# Fitting an antibody Fv to Legionella 4-hydroxybenzoate synthetase

A surface that mixes acids and bases is awkward to bind, because a charge that suits one patch can be repelled by the next. This site on 4-hydroxybenzoate synthetase from Legionella posed that problem. Its helical core displayed glutamate, histidine, arginine and amide side chains, with an aromatic patch to one side and a charged loop to the other. Any polar group that an antibody covered there would lose water and need a replacement partner.

Target sequence, possibly a single domain of the enzyme: MSIDIAHLLQAHHNPPDNLLPWLTHQASLTDKLQALSGDAELVVLKQYWTAPNWWDKHTLGISEKPILHREILMSSHQIPCWYARTIVPEHTYQASHRFFNRLTQESLGVIIFNEPRIKRVQLVNYQITSQCIEYHWLNPFLVLKKEEQFWARLSIFNTDVMFNFYLIEILLPGLMRVSA

Starting Fv: VH: EVKLHQSGAELVNPGASVKISCKAPGYEFDLFYIEWVKQRPGHGLEWIGEIFPGIGYINYNEKFKDKATFTADTSSNTAYMQLSSLTSDDSAVYYCAKEDFDYWGQGTTVTVSS VL: DIELTQSPSSMYASLGERVTITCKASQDIYNYLNWFQQKPGKSPKTLIYHAKTLVDGVPSRFSGSGSGQDYSLIISSLEFEDMGIYYCLQSKSNPVTFGGGTKLELK

Modelled complex:
């Protein structure tokens, strides 16, 4: 499965200097937060099987159903640092279901970097404005202002059977407060 | 704690079929595999297979694919295993378990009479 | 199929003694190994999953160690209620397979 994310890359300017180390970090973002702030706390917001929505289809190129959506909020000292969504097509899940079962108990960022059979094959970052669908995913956690902008990381992972799954992490303002 | 409740003991004739039930908590029933295991004295434990009730995805151990049939009813949070063409070799205790074997059912004893 | 070899097949131990049971896999199983206990006439009770993670409610005297092909269950100080048969299982690859068991008896 391949994705065309060229429209995401063409839609943004250079990231702020203070966010760049987070947006480009190749290892566990959770471990980086723990090291800098002393506290990383994950809350699983929702985990459910669904048909791919418009964003899944057009951003990720997913046409199969069902897919697993897992939404989390990562906090430090009770301050939200990022919202994340893991998106797993059914065929990817079933081929490695015992790995994905760990998501009910552990951070994906922790377990994936200790799993030698899974590789990140792409990492991109891009700007989110109020014109983006993913901007509105933040409504439950933030009072959103129309002019407010965020930055996201989109990761594509392969399993050892060469199936893909996806992680999007939307960095929240609290990240700079706890990491300064 | 997850509790898996299995149907009661069965005494059956050779050549018959039996259907064992495994009732699981409705919370997360469609997010986990239900595993099935056979235990006989002198033969240890054998994995029969697994079912993902949410979408009905099934993996059988090749040794049991002609013996066992899995179904599930998500409205009652119950998984089923049917064993067919019973012989004395099918006399065993059968367990269901939650993926990844965190919790086990109490077991169902099947006795195939002579 | 991945074979699991448990050692010893049986053992006697005294109260308060440290007990170690081993499980060797025929190939790397990437910590997809569980330990469970079974008492006569009872259903299995899982102690450890993912090689090292203690199931909620299991006493802290139980621990797991190892990686790759070589895994161990450790009881730091044996108690009377720890008598029974201990098994490992691997869930890295289907079919799921089980060790032969280790019977633990009080000396």
């Amino acid at each position: 499965m391949s994705i065309d994310i060229a429209h995401l890359l063409q839609a943004h300017h250079n990231p702020p200097d203070n966010l760049l180390p987070w947006l480009t970090h190749q290892a566990s973002l959770t471990d980086k937060l723990q090291a800098l702030s002393g506290d990383a706390e994950l809350v699983v917001l929702k985990q459910y099987w669904t048909a791919p929505n418009w964003w899944d289809k057009h951003t990720l190129g997913i046409s199969e159903k069902p897919i697993l959506h897992r939404e989390i909020l990562m906090s430090s000292h009770q301050i939200p640092c990022w919202y994340a969504r893991t998106i797993v097509p059914e065929h990817t899940y079933q081929a490695s279901h015992r790995f994905f079962n760990r998501l009910t108990q552990e951070s994906l960022g922790v377990i994936i970097f200790n799993e030698p059979r899974i590789k990140r094959v792409q990492l991109v970052n891009y700007q989110i404005t109020s014109q983006c669908i993913e901007y509105h995913w933040l409504n439950p956690f933030l009072v959103l202002k129309k002019e407010e902008q965020f930055w996201a990381r989109l990761s594509i992972f392969n399993t050892d059977v060469m199936f893909n799954f996806y992680l999007i992490e939307i960095l929240l303002p609290g990240l700079m407060r706890v990491s300064a | 704690e997850v509790k898996l409740h299995q149907s009661g003991a069965e005494l059956v004739n050779p050549g018959a079929s039996v259907k064992i039930s495994c009732k699981a908590p409705g919370y997360e029933f469609d997010l986990f595999y239900i595993e099935w295991v056979k235990q006989r004295p002198g033969h240890g434990l054998e994995w029969i297979g697994e079912i993902f009730p949410g979408i009905g995805y099934i993996n059988y151990n090749e040794k049991f694919k002609d013996k066992a049939t899995f179904t599930a009813d998500t409205s009652s949070n119950t998984a089923y295993m049917q064993l067919s063409s019973l012989t004395s070799d099918d006399s065993a205790v059968y367990y269901c378990a939650k993926e990844d074997f965190d919790y086990w059912g109490q077991g169902t004893t099947v006795t195939v009479s002579s | 199929d991945i074979e699991l070899t448990q050692s010893p097949s049986s053992m006697y131990a005294s109260l308060g003694e440290r007990v170690t049971i081993t499980c060797k896999a025929s190939q790397d199983i990437y910590n997809y190994l569980n330990w469970f206990q079974q008492k006569p006439g009872k259903s299995p009770k899982t102690l450890i999953y993912h090689a090292k993670t203690l199931v909620d409610g299991v006493p802290s005297r139980f621990s797991g160690s190892g990686s790759g092909q070589d895994y161990s269950l450790i009881i730091s100080s044996l108690e009377f209620e720890d008598m029974g048969i201990y098994y490992c299982l691997q869930s890295k690859s289907n079919p799921v397979t089980f060790g032969g068991g280790t019977k633990l008896e009080l000396k």

Nothing here was measured: the structures were predicted, and every effect on binding was a computational judgment of the modelled interface. Each mutant was built on the best design so far, called the working design, and compared with it. Numbering runs sequentially along each chain. Antibody residues are marked VH or VL, and unmarked residues belong to the target.

## VH D100E

VH Asp100, in CDR-H3, lay against Arg98 and formed a salt bridge with it. The D100E substitution kept the charge and added one methylene.

The mutant ranked worse and was dropped. The model could not place it with confidence, so its contacts were uncertain. One possibility was that the longer acid fitted poorly near Arg98, which already had VH Glu35 and VH Glu50 as partners.

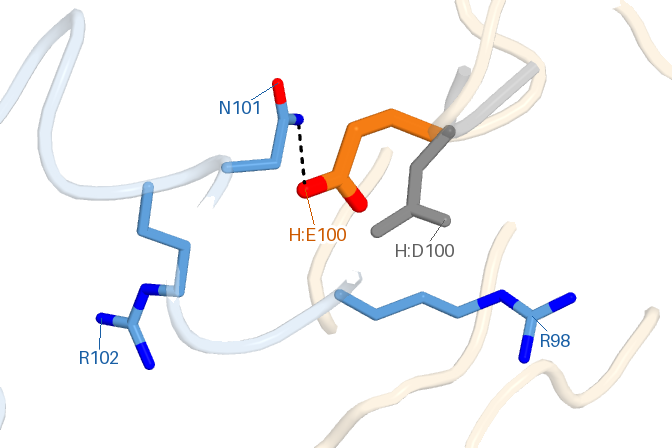
VH D100E is shown near Arg98, Asn101 and Arg102, with the old side chain gray, the new one orange and target residues blue. Dashes in these pictures mark polar contacts in a single prediction; a bond that most other predictions lack is treated as absent in the text.

## VH Y57R

In CDR-H2, VH Tyr57 rested on Gln94. Y57R exchanged its ring for a long, flexible, positively charged side chain.

This substitution was predicted to boost binding, and the mutant became the working design. VH Arg57 kept the Gln94 contact and formed a salt bridge with Glu90, while nearby VH Ile55 gained contact with Trp49. Arginine probably suited the spot because its aliphatic stem could take over the ring's packing while its tip reached the acid.

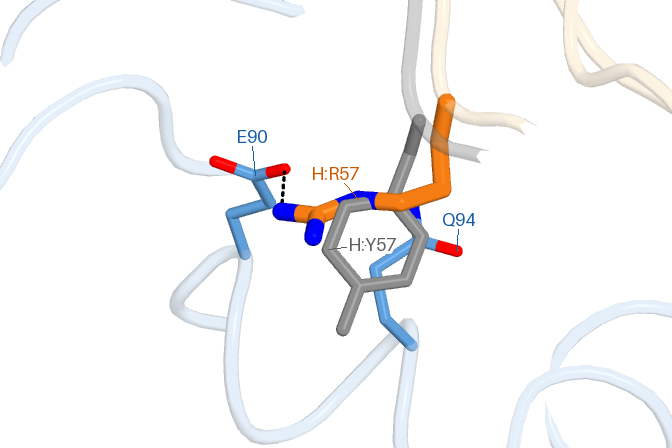
VH Y57R is shown with the target's Glu90 and Gln94.

## VL V96K

VL Val96, in CDR-L3, only grazed Arg98. V96K replaced this compact hydrophobic residue with lysine.

The mutant scored far below the working design and was discarded. No reliable binding geometry emerged, so the explanation was tentative. Lysine would have brought extra length and a positive charge close to Arg98, perhaps repelling it or competing for the antibody acids that held it.

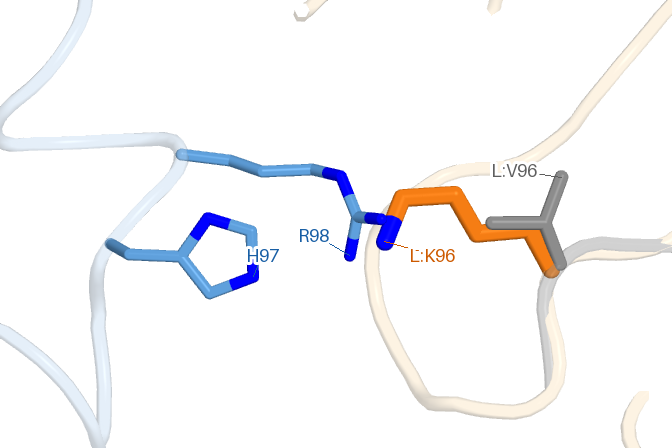
VL V96K is overlaid on the earlier design's pose, beside the target's His97 and Arg98.

## VH I55L/D100G

VH Ile55 contacted Trp49 and Glu90, and VH Asp100 still made its salt bridge with Arg98. I55L moved a branch point in the first side chain, while D100G removed the second altogether.

The double mutant ranked better, and both substitutions were carried forward. VH Leu55 retained Trp49 and Glu90 and also reached Pro66, whereas VH Gly100 merely brushed Asn101. Leucine may have fitted the hydrophobic patch more fully, and glycine may have relieved crowding. Neither was tested alone, so the credit could not be divided, but the pair showed that this salt bridge could be given up.

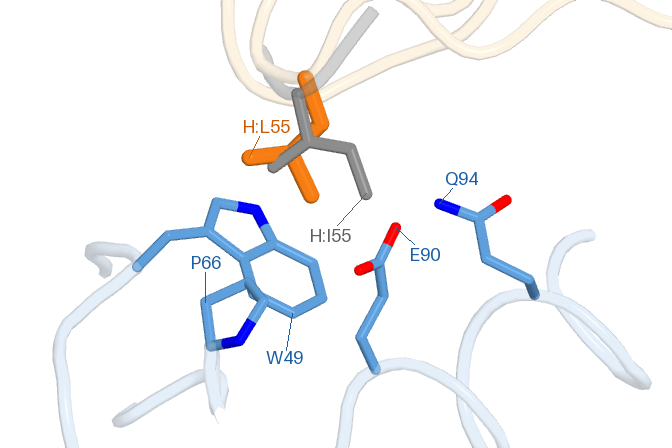
VH I55L is shown among the target's Trp49, Pro66, Glu90 and Gln94.

## VH G100Y

VH Gly100 had only its faint contact with Asn101. G100Y put a large aromatic side chain at this position.

The change was predicted to diminish binding, so glycine stayed. VH Tyr100 did lie against Arg102, but the added contact evidently did not compensate for its costs. Taken with the glutamate mutant, this suggested that the position had little room for a large residue. Glycine might also have allowed a backbone shape that the short CDR-H3 needed.

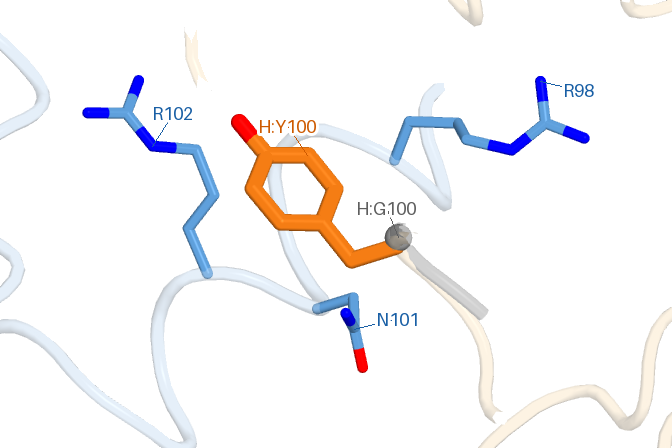
VH G100Y is shown with the target's Arg98, Asn101 and Arg102.

## VH L31T

VH Leu31, in CDR-H1, skimmed Gln47, Trp49 and Tyr93. L31T made it shorter and more polar.

The mutant scored level with the working design and was not adopted. VH Thr31 kept only a light touch on Tyr93, implying that leucine's marginal contacts had contributed little.

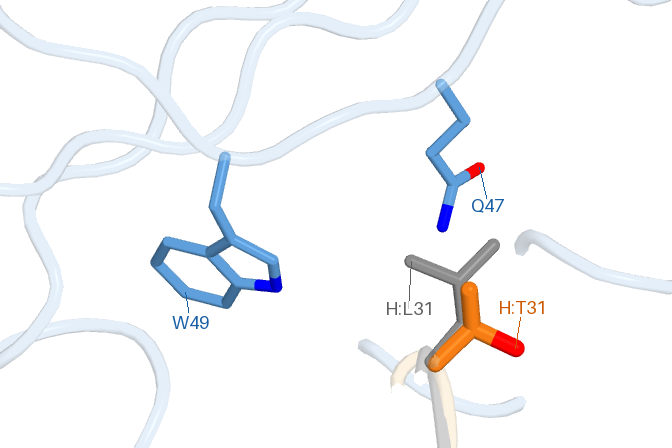
VH L31T is shown near the target's Gln47 and Trp49.

## VH L31P

L31P replaced the same leucine, with its glancing contacts to Gln47, Trp49 and Tyr93, by proline, which restricts the backbone.

The ranking was essentially unchanged, and leucine remained. VH Pro31, like threonine, just grazed Tyr93. Tolerance of such different residues suggested a peripheral position with loose requirements.

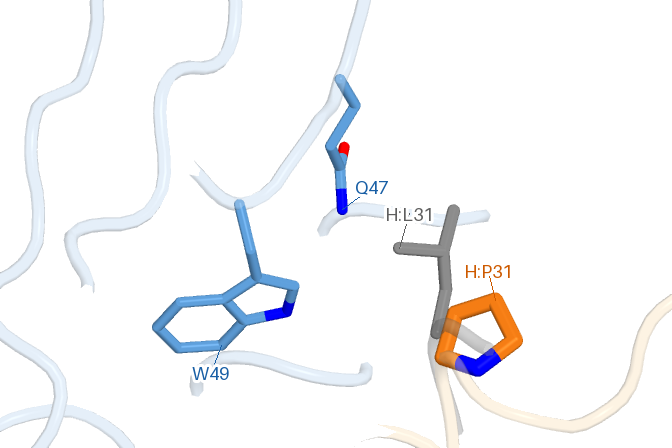
VH L31P is shown near the target's Gln47 and Trp49.

## VH Y33F with VL Y49G

VH Tyr33 hydrogen-bonded to Gln94 and lay against His97, while the framework residue VL Tyr49 hydrogen-bonded to Gln105. Y33F removed a hydroxyl from the former, and Y49G removed the whole side chain from the latter.

Together they scored below the working design, and both tyrosines were retained. VH Phe33 still contacted Gln94 and His97 but lost the hydrogen bond, and VL Gly49 made no lasting contact with the target. Either lost bond could have mattered, as could the gap left by glycine, and this mutant could not distinguish among them.

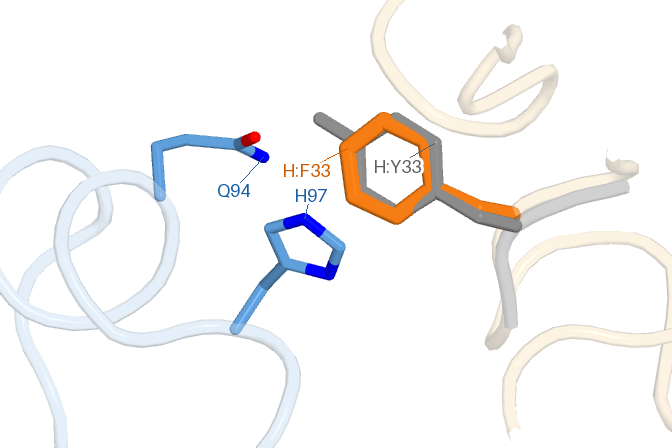
VH Y33F is shown with the target's Gln94 and His97.

## VH F52Y

VH Phe52, in CDR-H2, sat against the aromatic side chains of Trp49 and Tyr93. F52Y added a hydroxyl to its ring.

The mutant ranked better and took over as the working design. VH Tyr52 preserved the aromatic contacts and added a hydrogen bond to Trp49, while VH Tyr33 regained packing against Gln94. The likely advantage was that a ring already in place could acquire a polar partner without giving up its fit.

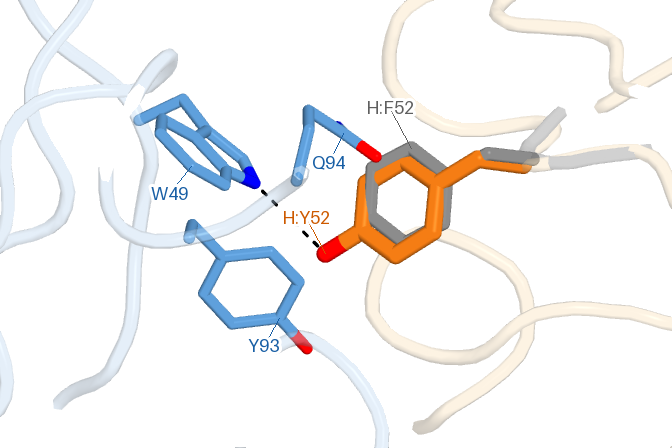
VH F52Y is shown with the target's Trp49, Tyr93 and Gln94.

## VH F32H with VL K92D

VH Phe32, in CDR-H1, by now made only slight contact with Asn101. VL Lys92, in CDR-L3, stood close to the similarly charged Arg117. F32H supplied a polar ring, and K92D reversed the lysine's charge.

This pair was predicted to boost binding, and both substitutions entered the working design. VH His32 hydrogen-bonded to Asn101 and nestled against Thr104, while VL Asp92 formed a salt bridge with Arg117. Giving an amide a partner and turning repulsion into attraction were both plausible gains, although their separate contributions remained unknown.

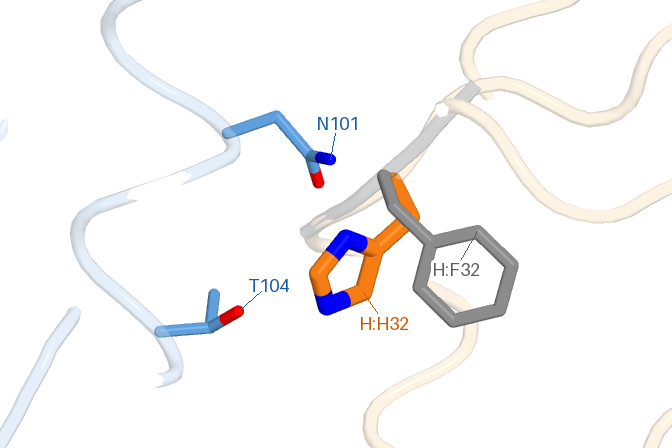
VH F32H is shown with the target's Asn101 and Thr104.

## VL T53K

VL Thr53, in CDR-L2, had no consistent contact with the target. T53K gave it greater reach and a positive charge.

The mutant ranked neither better nor worse, so threonine stayed. VL Lys53 nevertheless reached Glu106 and formed a salt bridge. At the edge of an interface, such an attraction may only just repay the cost of displacing water and immobilizing a flexible side chain.

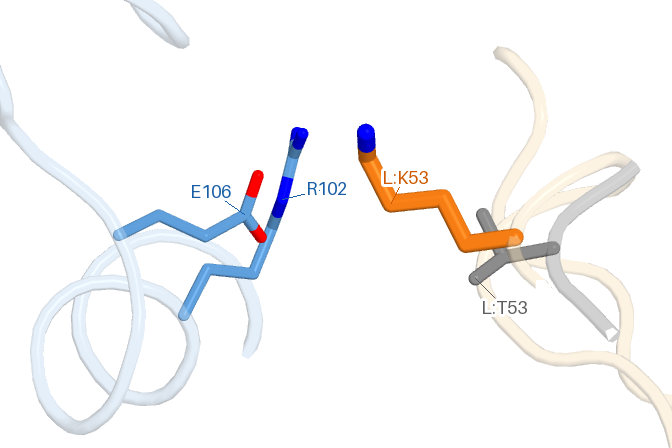
VL T53K is shown with the target's Arg102 and Glu106.

## VL Y32T

VL Tyr32, in CDR-L1, leaned on Arg98 and hydrogen-bonded to Glu115. Y32T kept a hydroxyl but placed it on a much shorter side chain.

The mutant scored below the working design and was set aside. VL Thr32 engaged no target residue consistently. The tyrosine ring had probably served both as a surface for Arg98 and as a spacer that carried the hydroxyl out to Glu115.

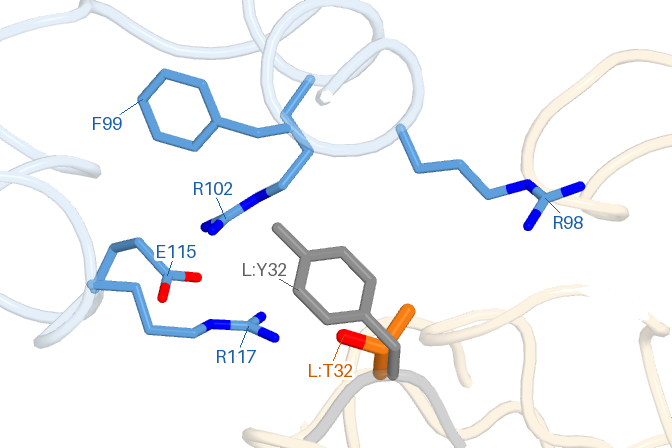
VL Y32T is shown near the target's Arg98, Phe99, Arg102, Glu115 and Arg117.

## VH G100L with VL Y30R

VH Gly100 lightly touched Asn101, and VL Tyr30, in CDR-L1, covered Pro116 and Arg117 of the target loop. G100L added hydrophobic bulk, and Y30R introduced a positive charge.

The combination ranked worse, and neither substitution was kept. VH Leu100 contacted Arg98, Asn101 and Arg102. VL Arg30 lost Pro116 and lay against Arg117, bringing like charges together. That repulsion was a plausible cause, but so was bulk at VH position 100, given the earlier glutamate and tyrosine mutants.

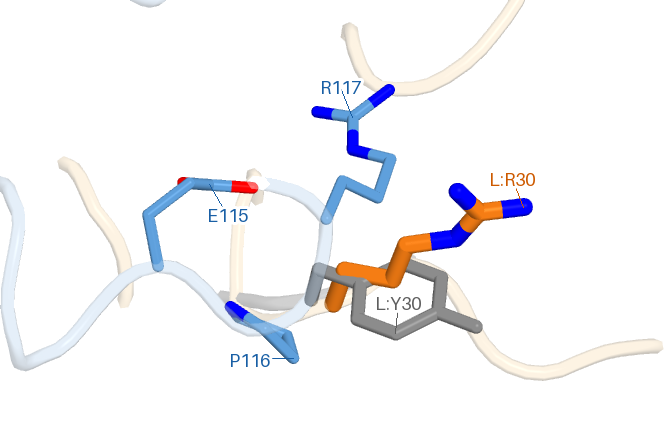
VL Y30R is shown with the target's Glu115, Pro116 and Arg117.

## VH E99S with VL T53K

VH Glu99, in CDR-H3, hydrogen-bonded to His97 and rested against Asn101, while VL Thr53 remained unengaged. E99S shortened and neutralized the acid, and T53K again introduced lysine.

No appreciable change in binding was predicted, and the working design stood. VH Ser99 gave up His97 but made a backbone hydrogen bond with Asn101, and VL Lys53 again paired with Glu106. Since T53K alone had been neutral, E99S appeared to be a roughly even exchange of polar contacts.

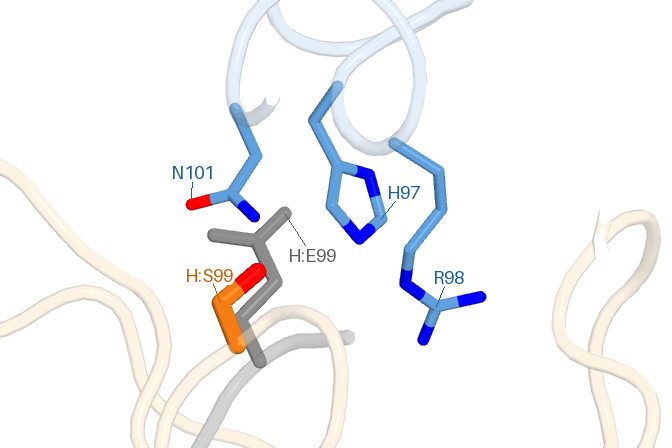
VH E99S is shown with the target's His97, Arg98 and Asn101.

## VL Y32S

Y32S replaced VL Tyr32, still supporting Arg98 and bonded to Glu115, with the smallest hydroxyl-bearing residue.

This mutant was predicted to diminish binding, so tyrosine was retained. VL Ser32, like threonine, failed to hold any contact with the target. The agreement between them suggested that a hydroxyl was insufficient here without the ring's reach and surface.

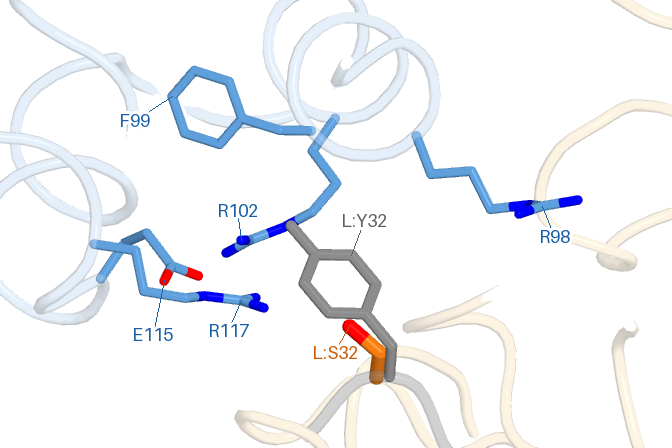
VL Y32S is shown near the target's Arg98, Phe99, Arg102, Glu115 and Arg117.

## VH E99S with VL S91Y

VH Glu99 contacted His97 and Asn101 as before. VL Ser91, in CDR-L3, lay against Arg98 and made a backbone hydrogen bond with it. E99S shrank the first residue, and S91Y enlarged the second.

The mutant scored about the same as the working design and was not carried forward. VH Ser99 bonded to Asn101 through both backbone and side chain. VL Tyr91 preserved the interactions with Arg98, and VL Tyr32 gained packing against Glu115. A backbone bond can survive a change of side chain, which may explain the tolerance, though the contacts did not reveal why the additions brought no benefit.

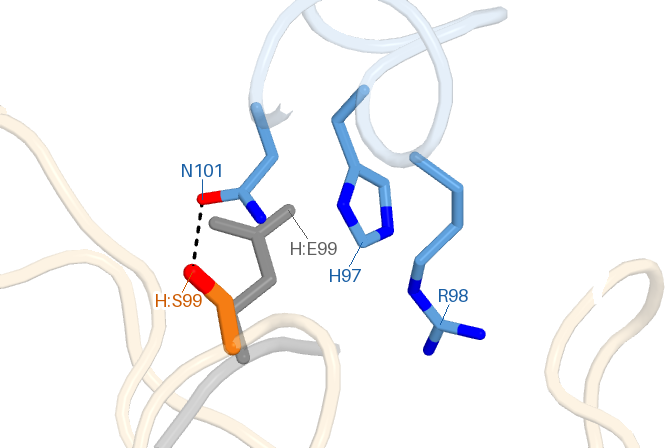
VH E99S is shown beside the target's His97, Arg98 and Asn101.

## The resulting Fv

The best design overall carried VH F32H/F52Y/I55L/Y57R/D100G and VL K92D. It ranked far better than the starting Fv, and its interface was predicted with confidence.

Final Fv: VH: EVKLHQSGAELVNPGASVKISCKAPGYEFDLHYIEWVKQRPGHGLEWIGEIYPGLGRINYNEKFKDKATFTADTSSNTAYMQLSSLTSDDSAVYYCAKEGFDYWGQGTTVTVSS VL: DIELTQSPSSMYASLGERVTITCKASQDIYNYLNWFQQKPGKSPKTLIYHAKTLVDGVPSRFSGSGSGQDYSLIISSLEFEDMGIYYCLQSDSNPVTFGGGTKLELK

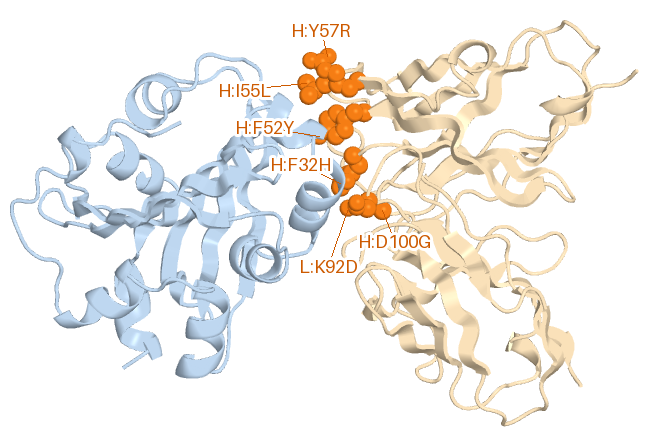
The whole final complex is shown with the target pale blue, the Fv pale orange and side chains that differ from the start as orange spheres.

## What this target wants from a binder

The predictions favored a close-fitting, polar setting for Arg98. Acids at VH 35 and 50 paired with it, VL Ser91 and VL Asn94 hydrogen-bonded to it, and VL Tyr32 supported it while reaching Glu115. Of these, only VL position 32 was tested alone, and it preferred tyrosine to small alcohols.

On one flank, the preferred designs offered Glu90 an arginine at VH 57 and gave the Trp49 patch a tyrosine at VH 52 and a leucine at VH 55. Along the helix, VH Tyr33 met Gln94 and His97, and VH His32 met Asn101. At the loop, VL Tyr30 covered Pro116 and VL Asp92 paired with Arg117. Support for VH Leu55, VH Gly100, VH His32 and VL Asp92 came only from paired substitutions.

The predictions argued against large residues at VH 100, lysine at VL 96 and, less directly, positive charges facing Arg117 or the joint loss of VH Tyr33 and VL Tyr49. They were largely indifferent to the changes tried at VH 31, VH 99, VL 53 and VL 91. Overall, they favored keeping well-seated rings and matching nearby charges, while an extra contact was not in itself enough.